# A minibinder against a Sphingomonas PilZ domain-containing protein

A tryptophan, set in a loop just after a methionine and an arginine, was the landmark of the binding site on this PilZ domain-containing protein from Sphingomonas. The starting design was a 64-residue minibinder with three helices.

Target sequence: MRGDRRGLKITQGVDRREAMRWPVSIAVAVKESRFCFQDVRLVEISRLGCRLETGFLLELGMETVLRLPGFKPLPAKVVWSNRAAAGLQFLAPLHPGVVTHIISLPTPEQQASYRPLSEPG

Starting binder sequence: QKLTEKEVEKLFKGLPKSVLERIGKALKKQYKEYKKKGLKEEAKEAMYNYLLFEEMFDKYFNKQ

This is the structural model for those sequences.
Amino acid sequence: MRGDRRGLKITQGVDRREAMRWPVSIAVAVKESRFCFQDVRLVEISRLGCRLETGFLLELGMETVLRLPGFKPLPAKVVWSNRAAAGLQFLAPLHPGVVTHIISLPTPEQQASYRPLSEPG
Amino acid sequence: QKLTEKEVEKLFKGLPKSVLERIGKALKKQYKEYKKKGLKEEAKEAMYNYLLFEEMFDKYFNKQ
């Protein structure tokens, strides 16, 4: 009928649970459907969840998977989405060391023109 | 949520300067975004985190 109104209502979906949210800019992939992953940008990460810049809607309440370079896939649930962005809640909280590794990943610009990293840390 | 000094120190002991610079810039951008959107509680926490991070940056890479 008319466009999906849920994106407009949930753009205020800031996760208020007790966990530091780190601002990042990382190229990742998210499972959009049973057989489809889409390249998106990870823009906030905490041990409890994350925010993606997507450019498309994810189904609210859908269980999905986030893939980051060098990590096992991270199971998550879509807790809000609009056409620009989505918030995911991880099915299990991430270990703090995992968050540290994520925030240390190179940006898409660094990945695109990257020489091999020397053990950054 | 607010960072602790211990959490920030672990990052500075474990990450290269260039990565820490990027993180610091991202923290400042996060504060500005929240402030512009009128998200007072979020902006207050973001400012605290940014300032704590920058204080640690000065300690590790600048002196006196």

All structures and binding outcomes described here were predicted by computation, and none was measured. A script chose the replacements, and each variant was compared with its parent sequence, the best design up to that point.

## The loop between helices 1 and 2

The L15M variant ranked lower than the parent sequence. Binder L15 lay in the connecting loop and only grazed target S104, and with methionine there the binder could not be placed reliably. The branched leucine may have supported the loop better than a flexible methionine, but so marginal a contact did not explain the result.

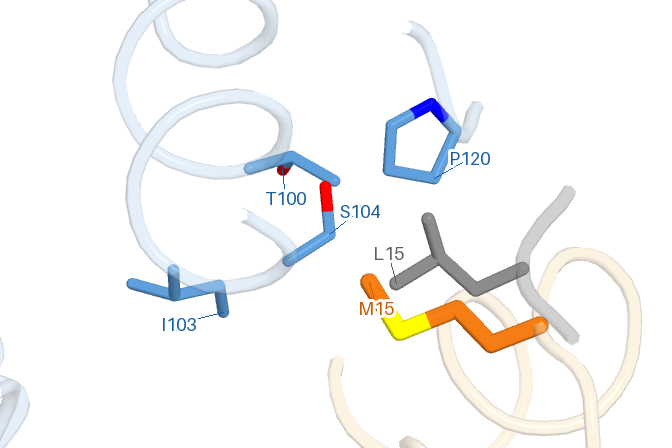
L15M is shown with target T100, I103, S104 and P120, the old side chain in gray, the new one in orange and the target residues in blue. Dashes in these pictures mark polar contacts in a single prediction; a bond that most other predictions lack is treated as absent in the text.

## Helices 2 and 3 along the target surface

A26Y was strongly disfavored by the calculation. The small binder A26, on helix 2, had rested against target P23, next to the landmark W22. The variant gave no dependable model of the complex, which suggested that a tyrosine ring needed more room than this close approach allowed.

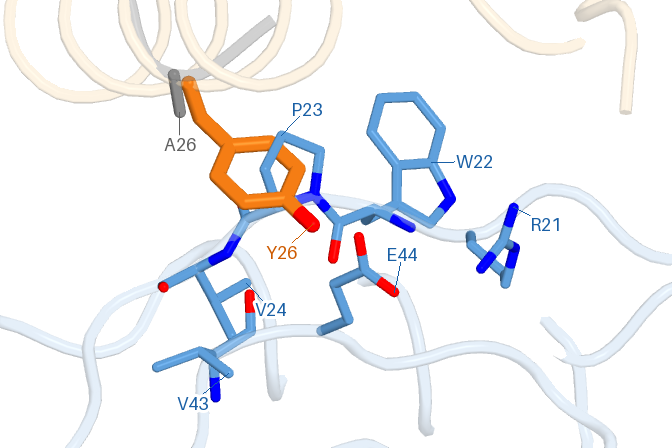
A26Y is laid onto the parent pose beside target R21, W22, P23, V24, V43 and E44.

With N49Y, predicted affinity was much lower. Binder N49, on helix 3, had lain against target M20, whereas the variant found no well-defined position. An aromatic ring can pair well with methionine, so the difficulty here was probably its bulk.

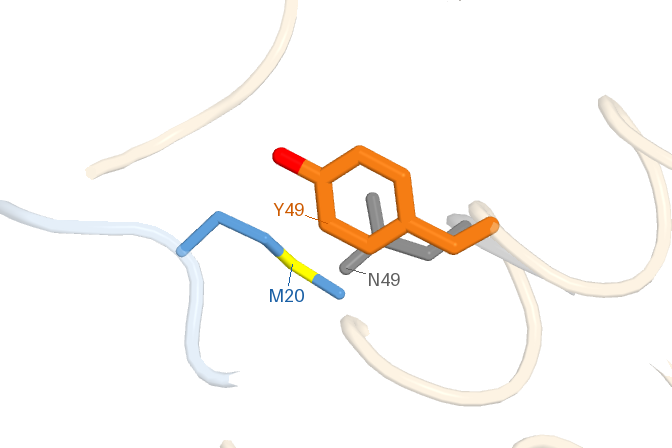
N49Y is superimposed on the parent pose with target M20.

L27M+Y34L ranked far lower than the parent sequence. On binder helix 2, L27 had made nonpolar contact with target P23, and Y34 had formed a hydrogen bond to target E44. Leucine has no hydroxyl to preserve that bond, and methionine changes the shape of the nonpolar surface. The modelled complex was uncertain, and the two effects could not be separated.

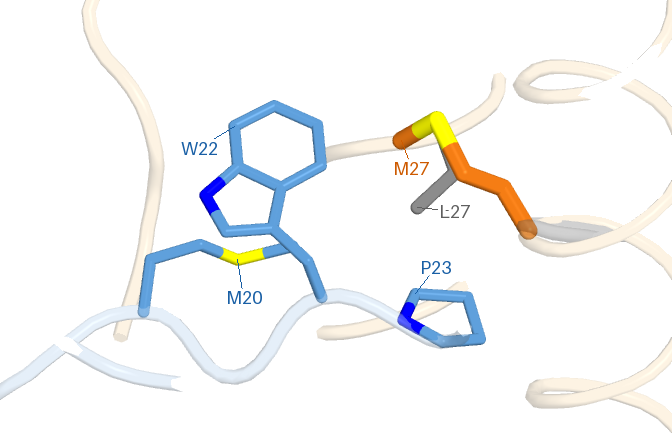
L27M is laid onto the parent pose near target M20, W22 and P23.

R22L was expected to reduce affinity sharply. Binder R22 had reached from helix 2 to form a hydrogen bond with the backbone of target L105. Leucine is shorter and its side chain cannot donate such a bond, so lost reach and polarity may explain why no convincing complex emerged.

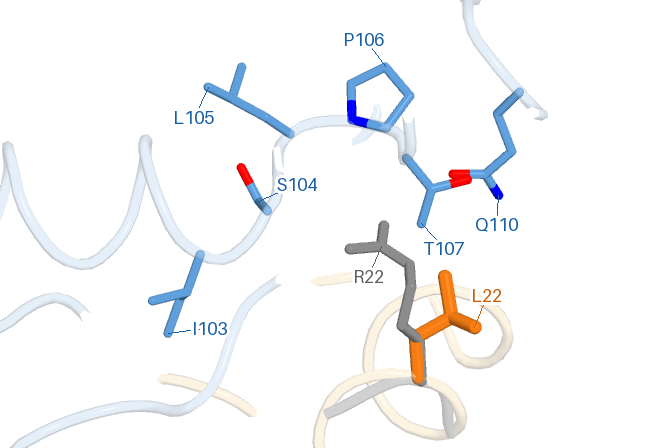
R22L is overlaid on the parent pose with target I103 through T107 and Q110.

The calculation also strongly disfavored Q1F+R22M. Binder Q1, at the amino terminus, had touched target E18 and A19, and no reliable contacts could be assigned to either new residue. Methionine kept some of arginine's length but not the group that bonded to target L105. This agreed with the R22L result, although the phenylalanine could have contributed.

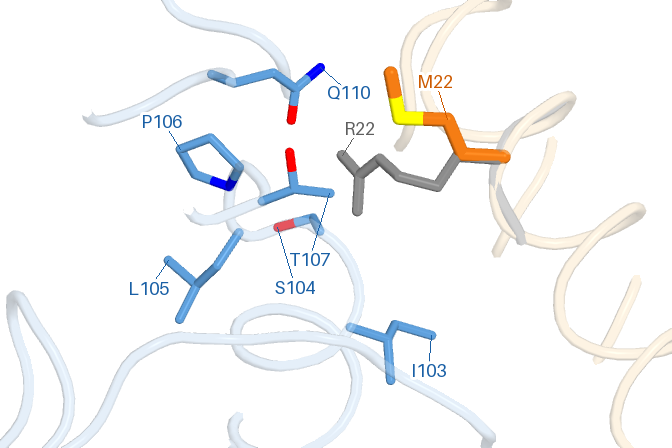
R22M is overlaid on the parent pose with target I103 through T107 and Q110.

A26F gave a much lower predicted affinity. The snug contact of binder A26 with target P23 again gave way to an uncertain placement. Because phenylalanine lacks tyrosine's hydroxyl and still fared badly, the large ring was the likely problem in both variants.

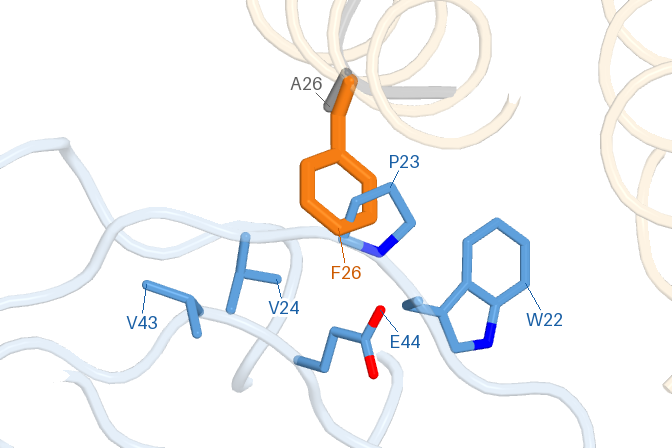
A26F is laid onto the parent pose beside target W22, P23, V24, V43 and E44.

R22H+E42T ranked far lower as well. Binder E42, on helix 3, had only brushed target R21, while binder R22 had held the backbone of target L105. Histidine can form hydrogen bonds but may have been too short to stand in for arginine. With no trustworthy pose, a cost from losing the glutamate's charge could not be excluded.

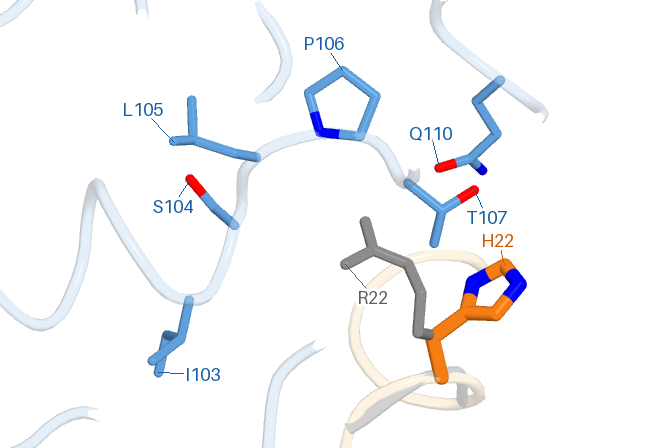
R22H is superimposed on the parent pose with target I103 through T107 and Q110.

## Helix 1

Predicted affinity was lower for G14S. Binder G14, at the end of helix 1, had no persistent contact with the target, and the serine variant was not placed with confidence. Contacts offered no explanation, though glycine may have eased the turn into the loop. The starting design remained the parent sequence.

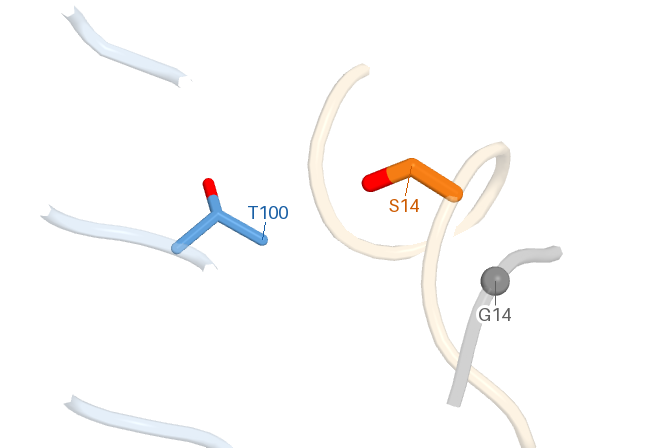
G14S is shown with target T100.

L3R ranked far higher and became the parent sequence. Binder L3 had nestled against target M20 and W22, whereas the arginine sat near target R47, a pairing of like charges that would normally repel. The binder also shifted. Its E7 gained a hydrogen bond to the backbone of target M20, and both its E7 and V8 settled against that methionine. Binder Q1 left target E18 and A19, and binder Y34 lost its bond to target E44. The gain probably came from the new seating of helix 1, since the arginine made no evidently helpful contact itself.

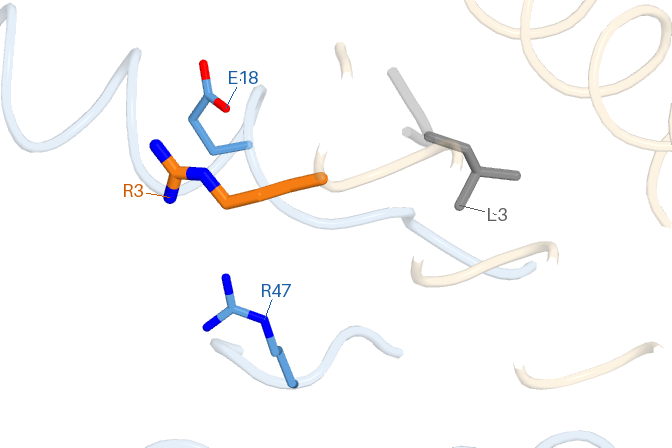
L3R is shown with target E18 and R47, with the old binder laid onto the new pose.

## The contact face of helix 2

R22K+L27M, made on the parent sequence carrying R3, was expected to reduce affinity greatly. In the shifted pose, binder R22 had bonded to the backbone of target S104 and leaned on target Q110, while binder L27 had covered target W22 and P23. Both replacements were conservative, yet no reliable complex resulted. Either positive charge alone was insufficient at position 22, or methionine fitted poorly at position 27, or both.

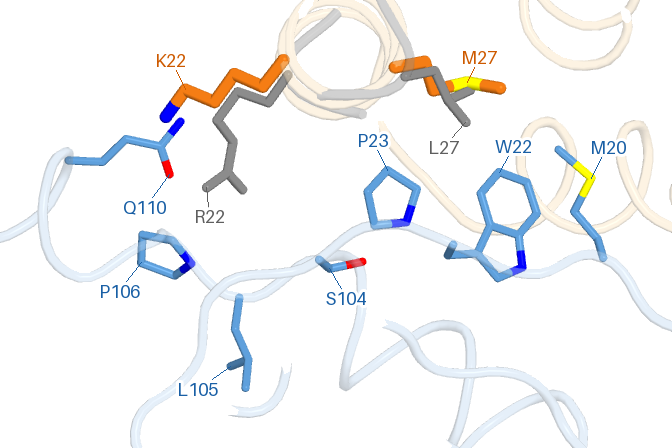
R22K+L27M is laid onto the parent pose with target M20, W22, P23, S104, L105, P106 and Q110.

R22L, tried alone on this parent sequence, was again strongly disfavored. The arginine's contacts with target S104 and Q110 had no dependable counterpart in the variant. Leucine had now been costly in two backgrounds, suggesting that this edge of the site suited a long, polar side chain even when its exact partners changed.

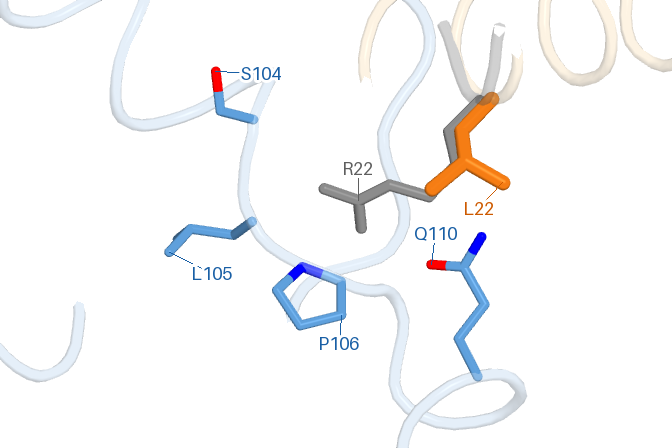
R22L is overlaid on the parent pose near target S104, L105, P106 and Q110.

For V19S+L27W, predicted affinity was far lower. Binder V19 had rested on target S104, and binder L27 on target W22 and P23, but the variant's position was unresolved. Serine offered less nonpolar surface and tryptophan may have crowded the target's own rings, so either could have been responsible.

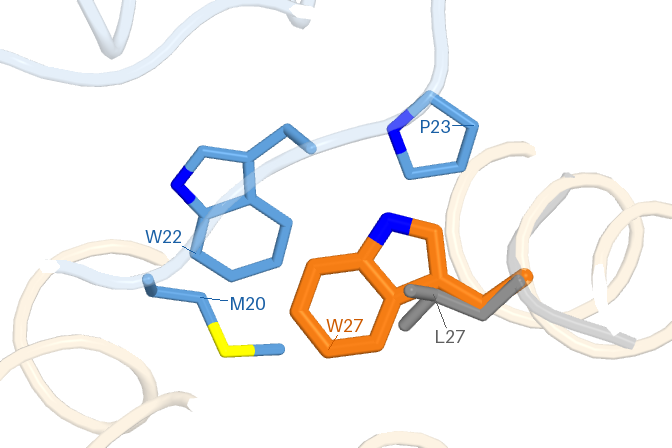
L27W is superimposed on the parent pose with target M20, W22 and P23.

## Around the target's methionine and neighboring arginines

R3L+V8A ranked much lower than the parent sequence. The restored binder L3 returned to target M20 and W22, the residues that binder V8 had been touching, and the smaller A8 made no lasting contact. As the pose moved, binder E7 lost its hold on target M20 and binder E45 lost a salt bridge to target R21. Hydrogen bonds from binder Q1 to target R21 and from binder Y34 to target E44 evidently did not compensate. The seating of helix 1 seemed to have been undone, though neither replacement could be blamed alone.

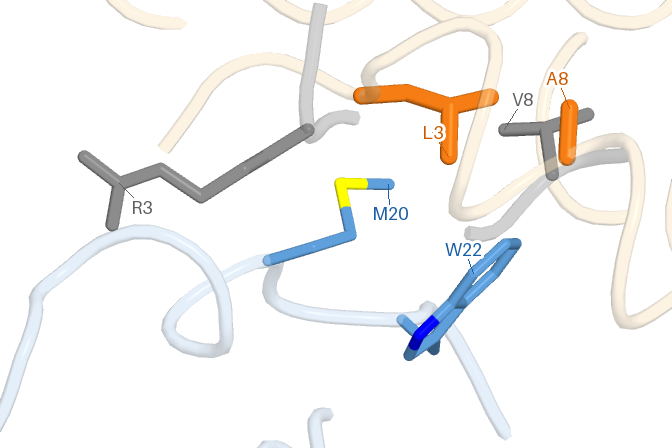
R3L+V8A is shown with target M20 and W22, with the old binder laid onto the new pose.

R3L+N49D was expected to enhance affinity, and it became the parent sequence. Where binder N49 had simply touched target M20, D49 kept that contact and added a salt bridge to target R17 and a hydrogen bond to the backbone of target R21. Aspartate is about the size of asparagine, so it plausibly supplied a negative charge to this arginine-rich loop without crowding it.

Binder position 3, leucine again, left target R47 and lay against target E18. In the adjusted pose, binder E7 bonded to target W22, binder Y34 regained target E44, and binder E42 formed a salt bridge with target R51, while binder Q30 lost its bond to target E44.

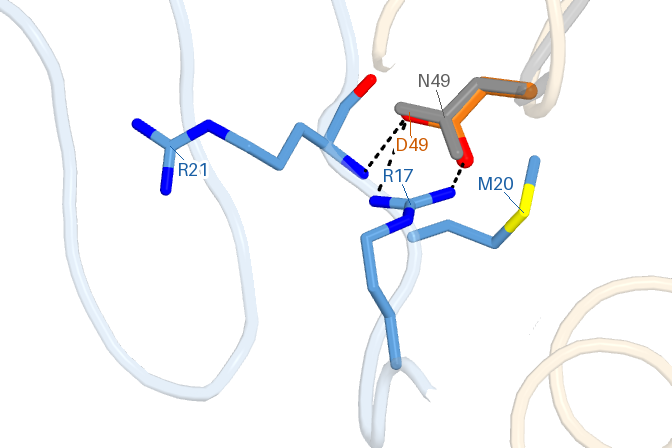
N49D is shown with target R17, M20 and R21, with the old binder laid onto the new pose.

R22A+D49L was heavily disfavored by the calculation. Binder R22 had lain against target Q110, and binder D49 had engaged target R17, M20 and R21. Neither new side chain kept a stable contact, and the binder adopted a different pose. Losing the charge pair was a plausible cause, but the earlier results at position 22 suggested that the alanine could also have mattered.

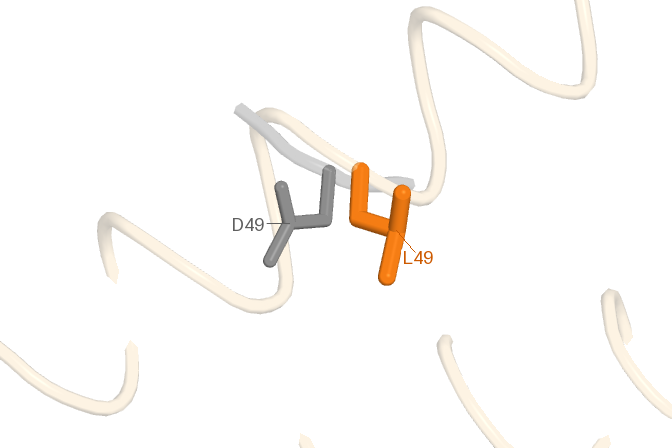
D49L is shown with the old binder laid onto the new pose and no target residue near enough to be drawn.

## The interface as a whole

The best design overall was the R3L+N49D variant: QKLTEKEVEKLFKGLPKSVLERIGKALKKQYKEYKKKGLKEEAKEAMYDYLLFEEMFDKYFNKQ

It ranked far higher than the starting design, and its interface was predicted with confidence. Because R3L reversed the earlier L3R, it differed from the start only by N49D, which isolated that replacement as the source of the net predicted gain.

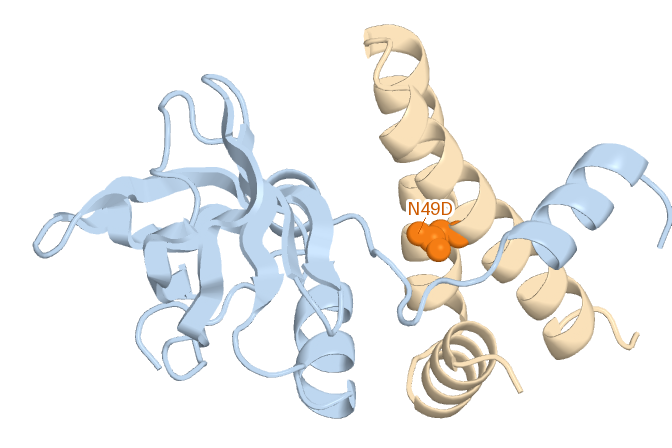
The final complex is shown with the target in pale blue, the binder in pale orange and the side chain changed by N49D as orange spheres.

The predictions favored a nonpolar binder surface around target M20, W22 and P23. In the final model, binder V8 met the methionine, binder L11, I23, L27 and F53 gathered around the tryptophan, and binder A26 and L27 lay against the proline. Binder L11 and I23 also reached target I103. Polar groups bordered this patch, with binder E7 bonding to target M20 and W22, binder Y34 to target E44, and binder E42 to target R51. Several of these roles rested on the model alone, since binder E7, L11, I23 and F53 were never replaced.

The clearest predicted preferences in the binder were a short acidic side chain at position 49, facing target R17 and the loop backbone, a small one at position 26, and a long, polar arginine at position 22. Position 3 accommodated leucine or arginine, depending on the pose. The calculations argued against aromatic rings at position 26, tyrosine at 49 and leucine at 22, and less strongly against G14S and L15M. They also favored keeping binder V8, V19, L27 and Y34, although those residues were only ever replaced alongside another.